# Nanobody contacts on an archaeal ferritin-like protein

The nanobody covered a helical face and an adjoining loop of an archaeal ferritin/DPS domain-containing protein, a surface where long charged side chains flanked small serines and cysteines.

Target sequence: MGKKAREIVEISVPEIISDLNRAYADEWLSLYLFWYSSRTTINSNLKLIFEKIYLRDLKHAELLSSRIKTLGGSIIYNPSEMIRIGNCKYPESINSKNEKEMIESLLSFKRCLIEVFNRLIKKTHGKDFITYGIVQEIIKEEIEDEEILESII

Starting nanobody: AVQLQASGGGFVQPGGSLRLSCAASGFKVSNLNVGWFRQAPGKEREFVSAIDNKNGDTYYADSVKGRFTISRDNSKNTVYLQMNSLRAEDTATYYCAARFANVSSDPDDYTYWGQGTQVTVSS

The two are predicted to dock like this:
């Protein structure tokens, strides 16, 4: 699958698939963190903000999964593996009753995602144009999410 | 903002020991991936050691394995680098750095940097 799509990639395709899978895991973990926070907060404005963000996380997971498939890779299945291989520390707890603490934890995860996708941009620039373009779209939205979270602390 | 302060450098004889400290402020060190890098005059900054924020797994450059030990004390918000069996080639300015994503041996991946602390191993 994707024979010509793999042939035009000028860096290790197995390495890119591995990197994309780790980022894919991070997006699912971000999705659940924001989903859980949206369900447990009593603040209706935060609920709407968190819903917008986890829907973007879903979009990002879809983009990453499609790219992994085109490159001939398989996406990870096991949720416990997502925590193990992900780049970003999954917080031990989220306390929705302490809004500042909750938002700081969520912000930390988004900053980790920005660093993850920044590394992928640098790695793929000039060598894997399709992955570069996908990741550029994702990091733009992750930066927007950071700004939103910073504005409400 | 994350701020890092490296300290504990000094002069030591070959075979001696030093402990470097990297005190973090503005963020819990338990949530940071912290690395130590060093730079000798006229050379590029090179990876020394790192500790991750997940399991506390530790990583070492081949040149320091068995001699250096990295550790983290969350109660003091500080990461330590215990340097034993020091050699002349360990002479460098040592920097601590931090990031949110997984540890890396590439200094360009780190966002936050402490000021350096000088380590001099003199015969």
């Amino acid at each position: 699958m994707g024979k010509k799509a793999r042939e035009i990639v000028e860096i290790s395709v197995p390495e890119i698939i591995s990197d994309l899978n780790r980022a894919y895991a991070d997006e699912w973990l971000s999705l659940y963190l924001f989903w859980y926070s949206s369900r447990t907060t009593i603040n209706s404005n935060l609920k709407l903000i968190f819903e917008k963000i986890y829907l973007r996380d879903l979009k990002h997971a879809e983009l990453l999964s499609s790219r992994i498939k085109t490159l001939g890779g398989s996406i990870i299945y096991n949720p416990s593996e997502m925590i193990r291989i992900g780049n970003c520390k999954y917080p031990e707890s989220i306390n929705s009753k302490n809004e500042k603490e909750m938002i700081e934890s969520l912000l930390s995860f988004k900053r980790c995602l920005i660093e993850v996708f920044n590394r992928l941009i640098k790695k793929t620039h000039g060598k894997d144009f399709i992955t570069y373009g996908i990741v550029q779209e994702i990091i733009k939205e992750e930066i927007e999410d950071e700004e939103i979270l910073e504005s409400i602390i | 903002a994350v701020q890092l302060q490296a300290s504990g450098g000094g002069f030591v004889q070959p075979g001696g020991s030093l402990r470097l400290s990297c005190a973090a402020s503005g963020f819990k060190v338990s949530n940071l991936n912290v690395g130590w890098f060093r730079q000798a005059p006229g050379k590029e900054r090179e990876f020394v050691s790192a500790i991750d924020n997940k399991n506390g797994d530790t990583y070492y450059a081949d040149s320091v394995k068995g001699r250096f030990t990295i550790s983290r004390d969350n109660s003091k918000n500080t990461v330590y680098l215990q340097m034993n069996s020091l050699r002349a080639e360990d002479t460098a300015t040592y920097y601590c750095a931090a990031r949110f994503a997984n540890v890396s041996s590439d200094p360009d991946d780190y966002t936050y940097w402490g000021q350096g602390t000088q380590v001099t191993v003199s015969s």

All structures and outcomes were computational predictions, untested by experiment. Numbering runs sequentially along each chain rather than by an antibody scheme, and residues are the binder's unless assigned to the target.

## The target loop and the CDR3 contacts

With N53W in CDR2, the nanobody was predicted to bind far worse than the start. Asn53 had rested against target Lys89, where a bulky indole may have fitted poorly, but the variant could not be placed reliably.

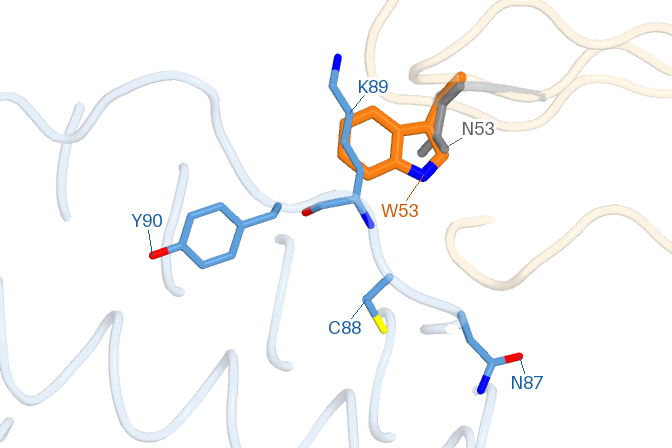
N53W overlaid on the earlier pose near target Asn87 to Tyr90, with the old side chain gray, the new orange and target residues blue. Throughout, dashed lines are the polar contacts of just the one model drawn; the text follows the consensus of the predictions, so the two can differ.

T111S in CDR3 left predicted binding about the same, and the start remained the running best. Serine lost threonine's hydrogen bond to target Glu115, while Lys54 gained one to the backbone of target Ile83, perhaps in compensation.

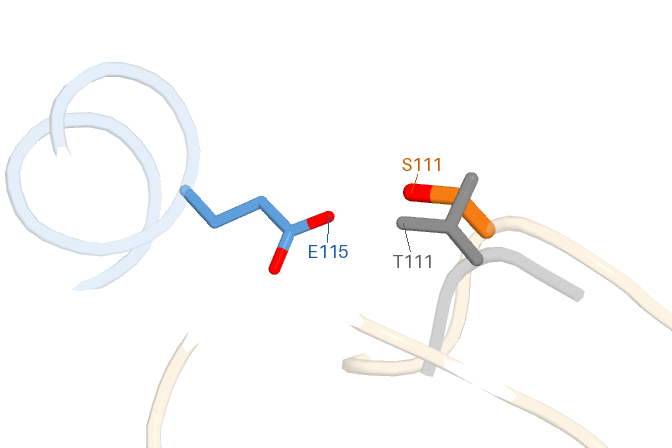
T111S beside target Glu115.

The design combining N31E, K54A, A101Y and D109Q was expected to be a much weaker binder. It removed the Lys54 side chain, which hydrogen-bonded to the backbone of target Gly86, and the charge that paired Asp109 with target Arg119. No dependable pose emerged to show which change mattered.

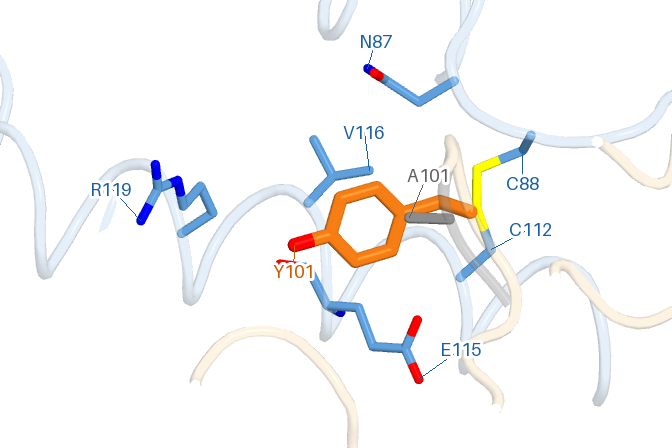
A101Y overlaid on the earlier pose near target Cys112, Glu115 and Val116.

Together, F100H, A101K, D108E and T111K made predicted binding far worse. Phe100 had lain against target Ser108, Arg111, Cys112 and Glu115, a patch that a smaller, more polar histidine might cover poorly. The new contacts were uncertain.

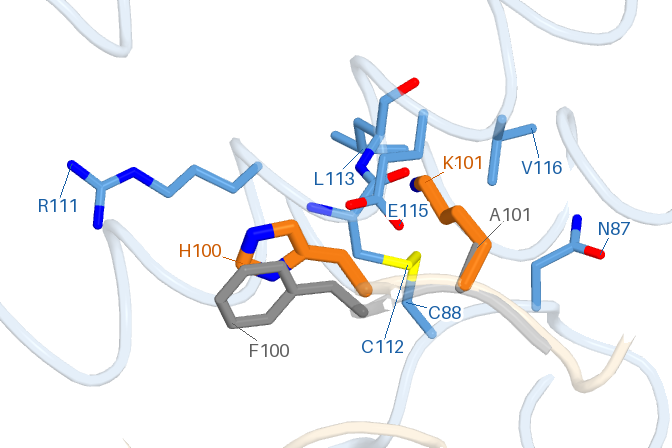
F100H and A101K overlaid on the earlier pose near target Arg111, Cys112 and Glu115.

A design carrying N53E, A101T, N102L and T111N was predicted to bind far worse. Ala101 and Asn102 had made backbone hydrogen bonds to target Glu115 and Asn87, respectively. New side chains might have disturbed that close approach, although no reliable placement showed this.

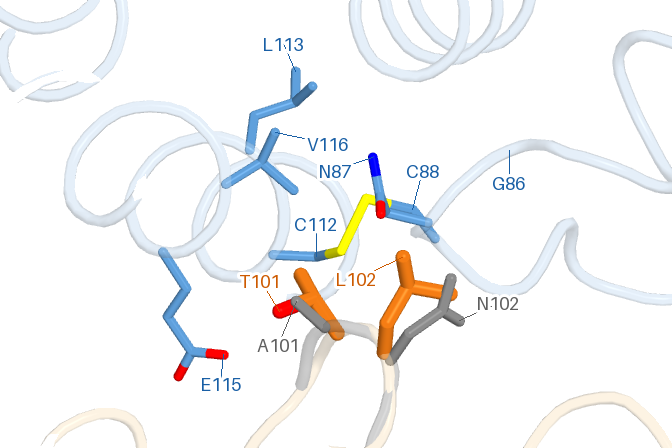
A101T and N102L overlaid on the earlier pose near target Asn87, Cys112 and Glu115.

From S30N, K54T, D108S and T111E, a much weaker binder was expected. Its pose was unresolved, but threonine probably lacked lysine's reach to target Gly86, and Glu111 would have faced the like charge of target Glu115.

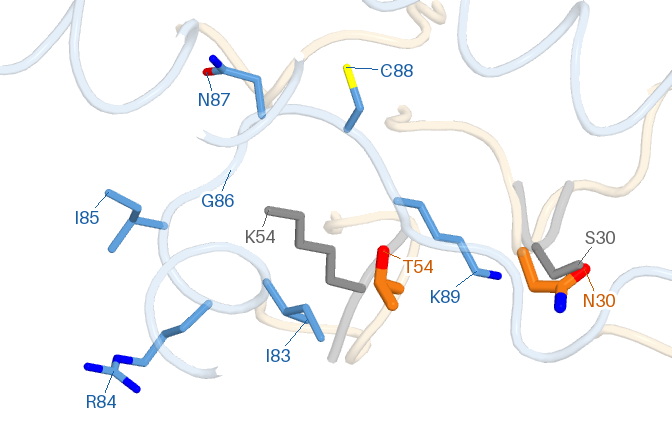
K54T and S30N overlaid on the earlier pose near target Ile83 to Lys89.

The single swap K54R was predicted to bind worse. Lys54 had bonded to target Gly86 while lying against target Lys89, whereas the arginine variant had no trustworthy placement. Since the charge was preserved, side-chain shape probably mattered.

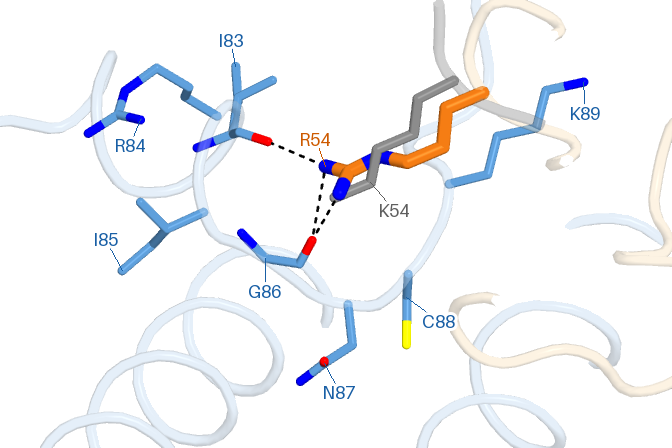
K54R near target Gly86, Asn87 and Lys89.

Combining S30L, F100R, A101I and N102Y gave far worse predicted binding. The new geometry was uncertain, but exchanging the Phe100 ring for a positive charge beside target Arg111 was a plausible cost. The start remained the running best.

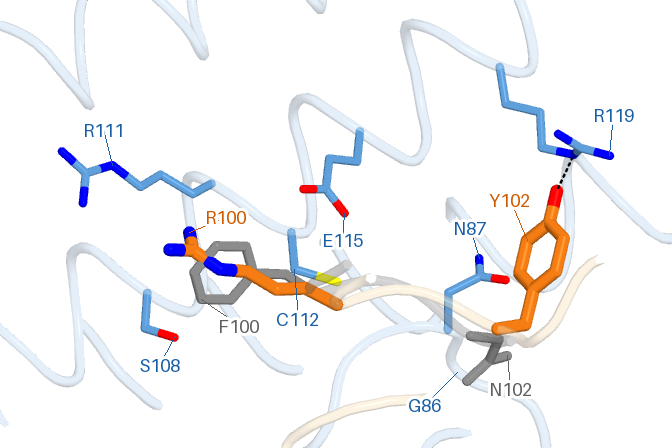
F100R and N102Y near target Asn87, Arg111 and Glu115.

## CDR1 and the interface margins

With N31F, the design was predicted to bind better and became the running best. Asn31 had only grazed target Lys89, whereas phenylalanine settled against target Glu104, Ser105 and Ser108, where the small serines presumably left room for a ring. Lys28 also gained a salt bridge to target Glu104, while Ser30 lost its backbone hydrogen bond to target Lys89.

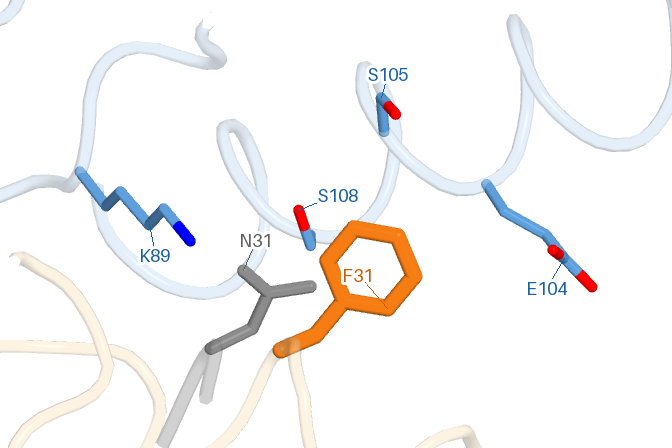
N31F among target Lys89, Glu104, Ser105 and Ser108.

Adding N53T, K54R, A101W and Y112R to that design was expected to yield a much weaker binder. Asn53 and Lys54 had both held the target loop, and tryptophan may have crowded the backbone contact between position 101 and target Glu115. The variant's position could not be established.

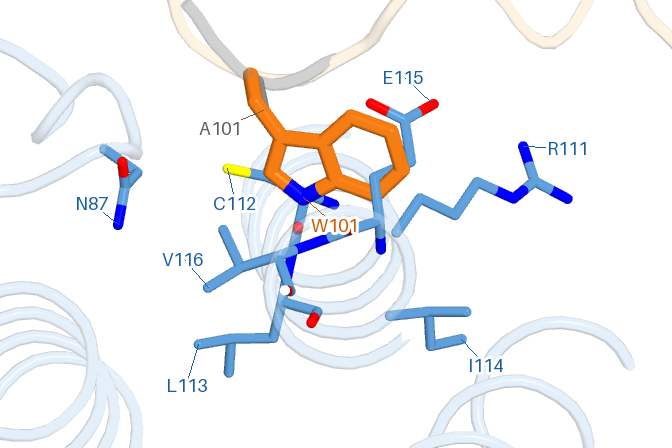
A101W overlaid on the earlier pose near target Asn87, Cys112 and Glu115.

The set K28H, S30Q, F100K and D109A was predicted to bind far worse than the running best. It removed the salt-bridge partners of target Glu104 and Arg119 along with the ring at position 100. No credible pose resulted, and any of these losses could have contributed.

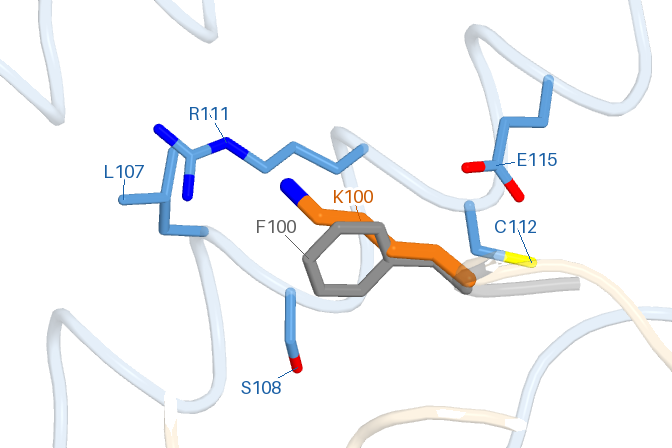
F100K overlaid on the earlier pose near target Ser108, Arg111, Cys112 and Glu115.

N55H in CDR2 was expected to make a stronger binder and was carried forward with N31F. Neither asparagine nor histidine touched the target consistently, so the contacts did not explain the gain.

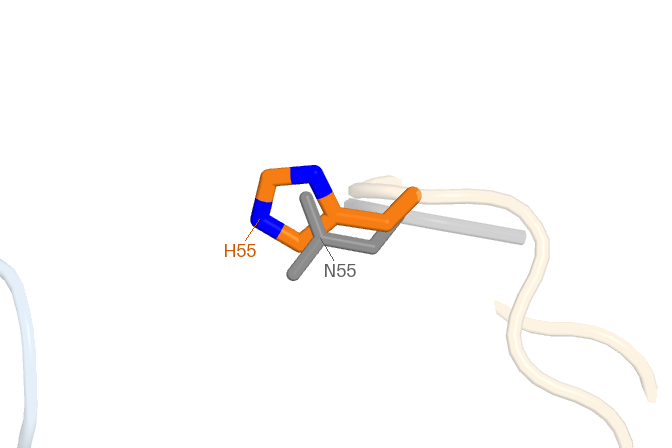
N55H, with no target residue close enough to be drawn.

## The helical face and its neighbouring loop

The design adding F27W, F31Y, R99S and F100Y was predicted to bind better and became the running best. Phe27 had lain against target Glu104 and Ser108; Trp27 covered target Glu104 and Leu107 and hydrogen-bonded to target Ser108. Tyr31 and Tyr100 retained the phenylalanines' packing while adding hydrogen bonds to target Ser105 and Arg111, respectively. Position 99 remained peripheral, and the backbones of Asn102 and Asp109 gained bonds to target Arg119. Rings bearing polar groups seemed to suit this polar helix, although no swap could be credited individually.

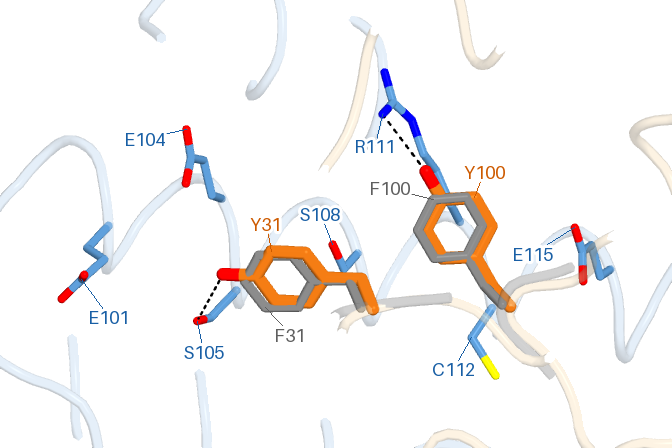
F100Y and F31Y near target Glu104, Ser105, Ser108, Arg111 and Glu115.

On this background, W27F, K54R, A101M and N102F made predicted binding far worse. Phe27 merely brushed target Arg111, and Arg54 bonded to the backbones of target Gly86 and Asn87 but left target Lys89. Met101 added packing, including against target Val116, while Phe102 lay on target Arg119 without the former backbone pairing with target Asn87. Asp108 and Asp109 lost backbone bonds to target Lys122 and Arg119, respectively. The added hydrophobic contact apparently could not offset these losses.

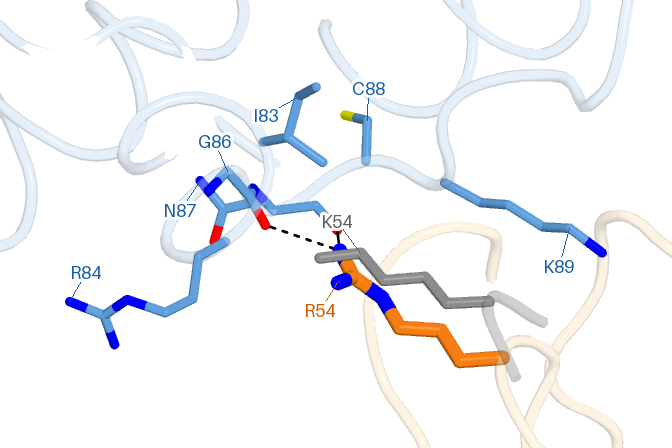
K54R near target Gly86, Asn87 and Lys89.

Y100P alone was expected to give a much weaker binder. Proline still touched target Cys112 and Glu115 but gave up target Ser108 and Arg111. The backbone hydrogen bond to target Glu115 also disappeared, consistent with proline's lack of an amide hydrogen. In CDR1, Trp27 shifted from target Glu104 and Leu107 to target Ser108 and Arg111, and Tyr31 lost its packing against target Ser105.

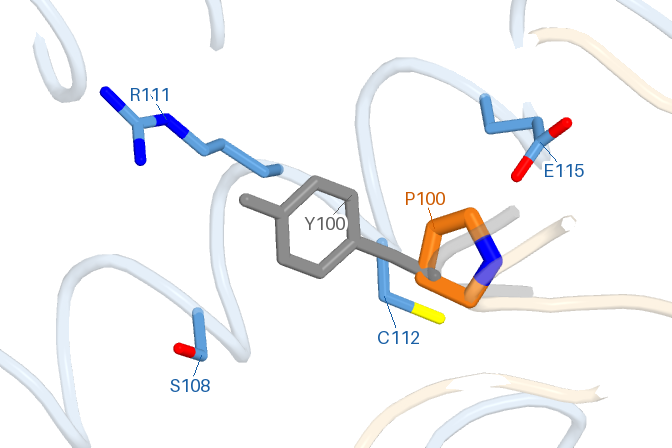
Y100P beside target Ser108, Arg111, Cys112 and Glu115.

The charge reversal K54E was predicted to bind far worse. Glutamate still rested against target Lys89 but lost the hydrogen bond to target Gly86, presumably because a carboxylate cannot donate one to a backbone carbonyl.

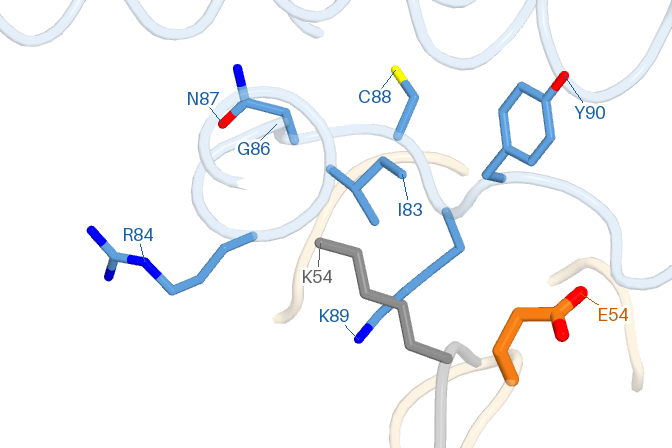
K54E near target Gly86, Asn87 and Lys89.

With Y31W, N53Y, N102F and D108N, a weaker binder was expected. Trp31 lost tyrosine's packing against target Glu104 and its hydrogen bond to target Ser105. Phe102 traded its backbone bonds for packing against target Glu115, Val116 and Arg119, and Asn108 let go of target Lys122. A new hydrogen bond from Tyr53 to the backbone of target Lys89 was apparently insufficient compensation.

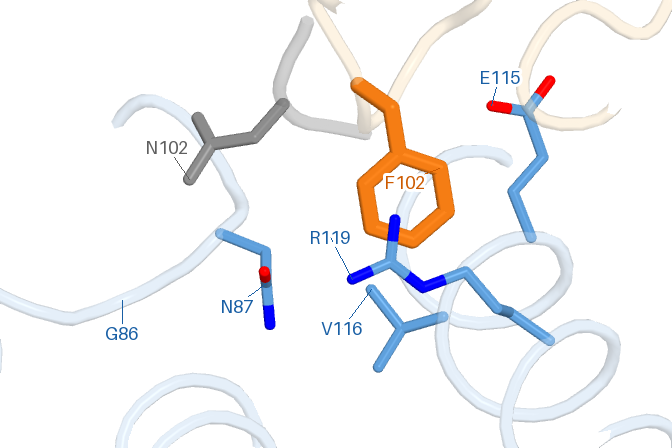
N102F near target Asn87, Glu115, Val116 and Arg119.

## The whole interface

The best design overall carried F27W, N31Y, N55H, R99S and F100Y. It was predicted to bind far better than the start, with moderate confidence in its modelled interface.

Its sequence: AVQLQASGGGFVQPGGSLRLSCAASGWKVSYLNVGWFRQAPGKEREFVSAIDNKHGDTYYADSVKGRFTISRDNSKNTVYLQMNSLRAEDTATYYCAASYANVSSDPDDYTYWGQGTQVTVSS

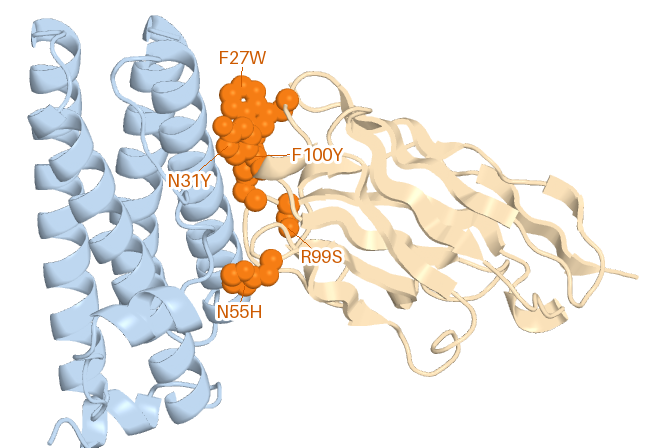
The whole complex, with the target pale blue, the binder pale orange and side chains differing from the start as orange spheres.

The predictions favored aromatic side chains at binder positions 27, 31 and 100, spread along the target helix from Glu104 to Glu115. A ring at 31 helped by itself, and the best combination used the hydrogen-bonding rings of Trp27, Tyr31 and Tyr100. Salt bridges flanked them, from Lys28 to target Glu104 and from Asp109 to target Arg119. At the target loop, the predictions favored Asn53 and the donor Lys54, while compact Ala101 and Asn102 supplied backbone bonds to helix and loop. His55 helped for unexplained reasons, and position 111 tolerated serine.

The clearest choices to avoid were proline at 100, tryptophan at 53, and glutamate or arginine at 54. Designs with positive charge at 100, larger residues at 101 or 102, or no acid at 109 also had poorer predicted binding, though those swaps only ever appeared alongside others.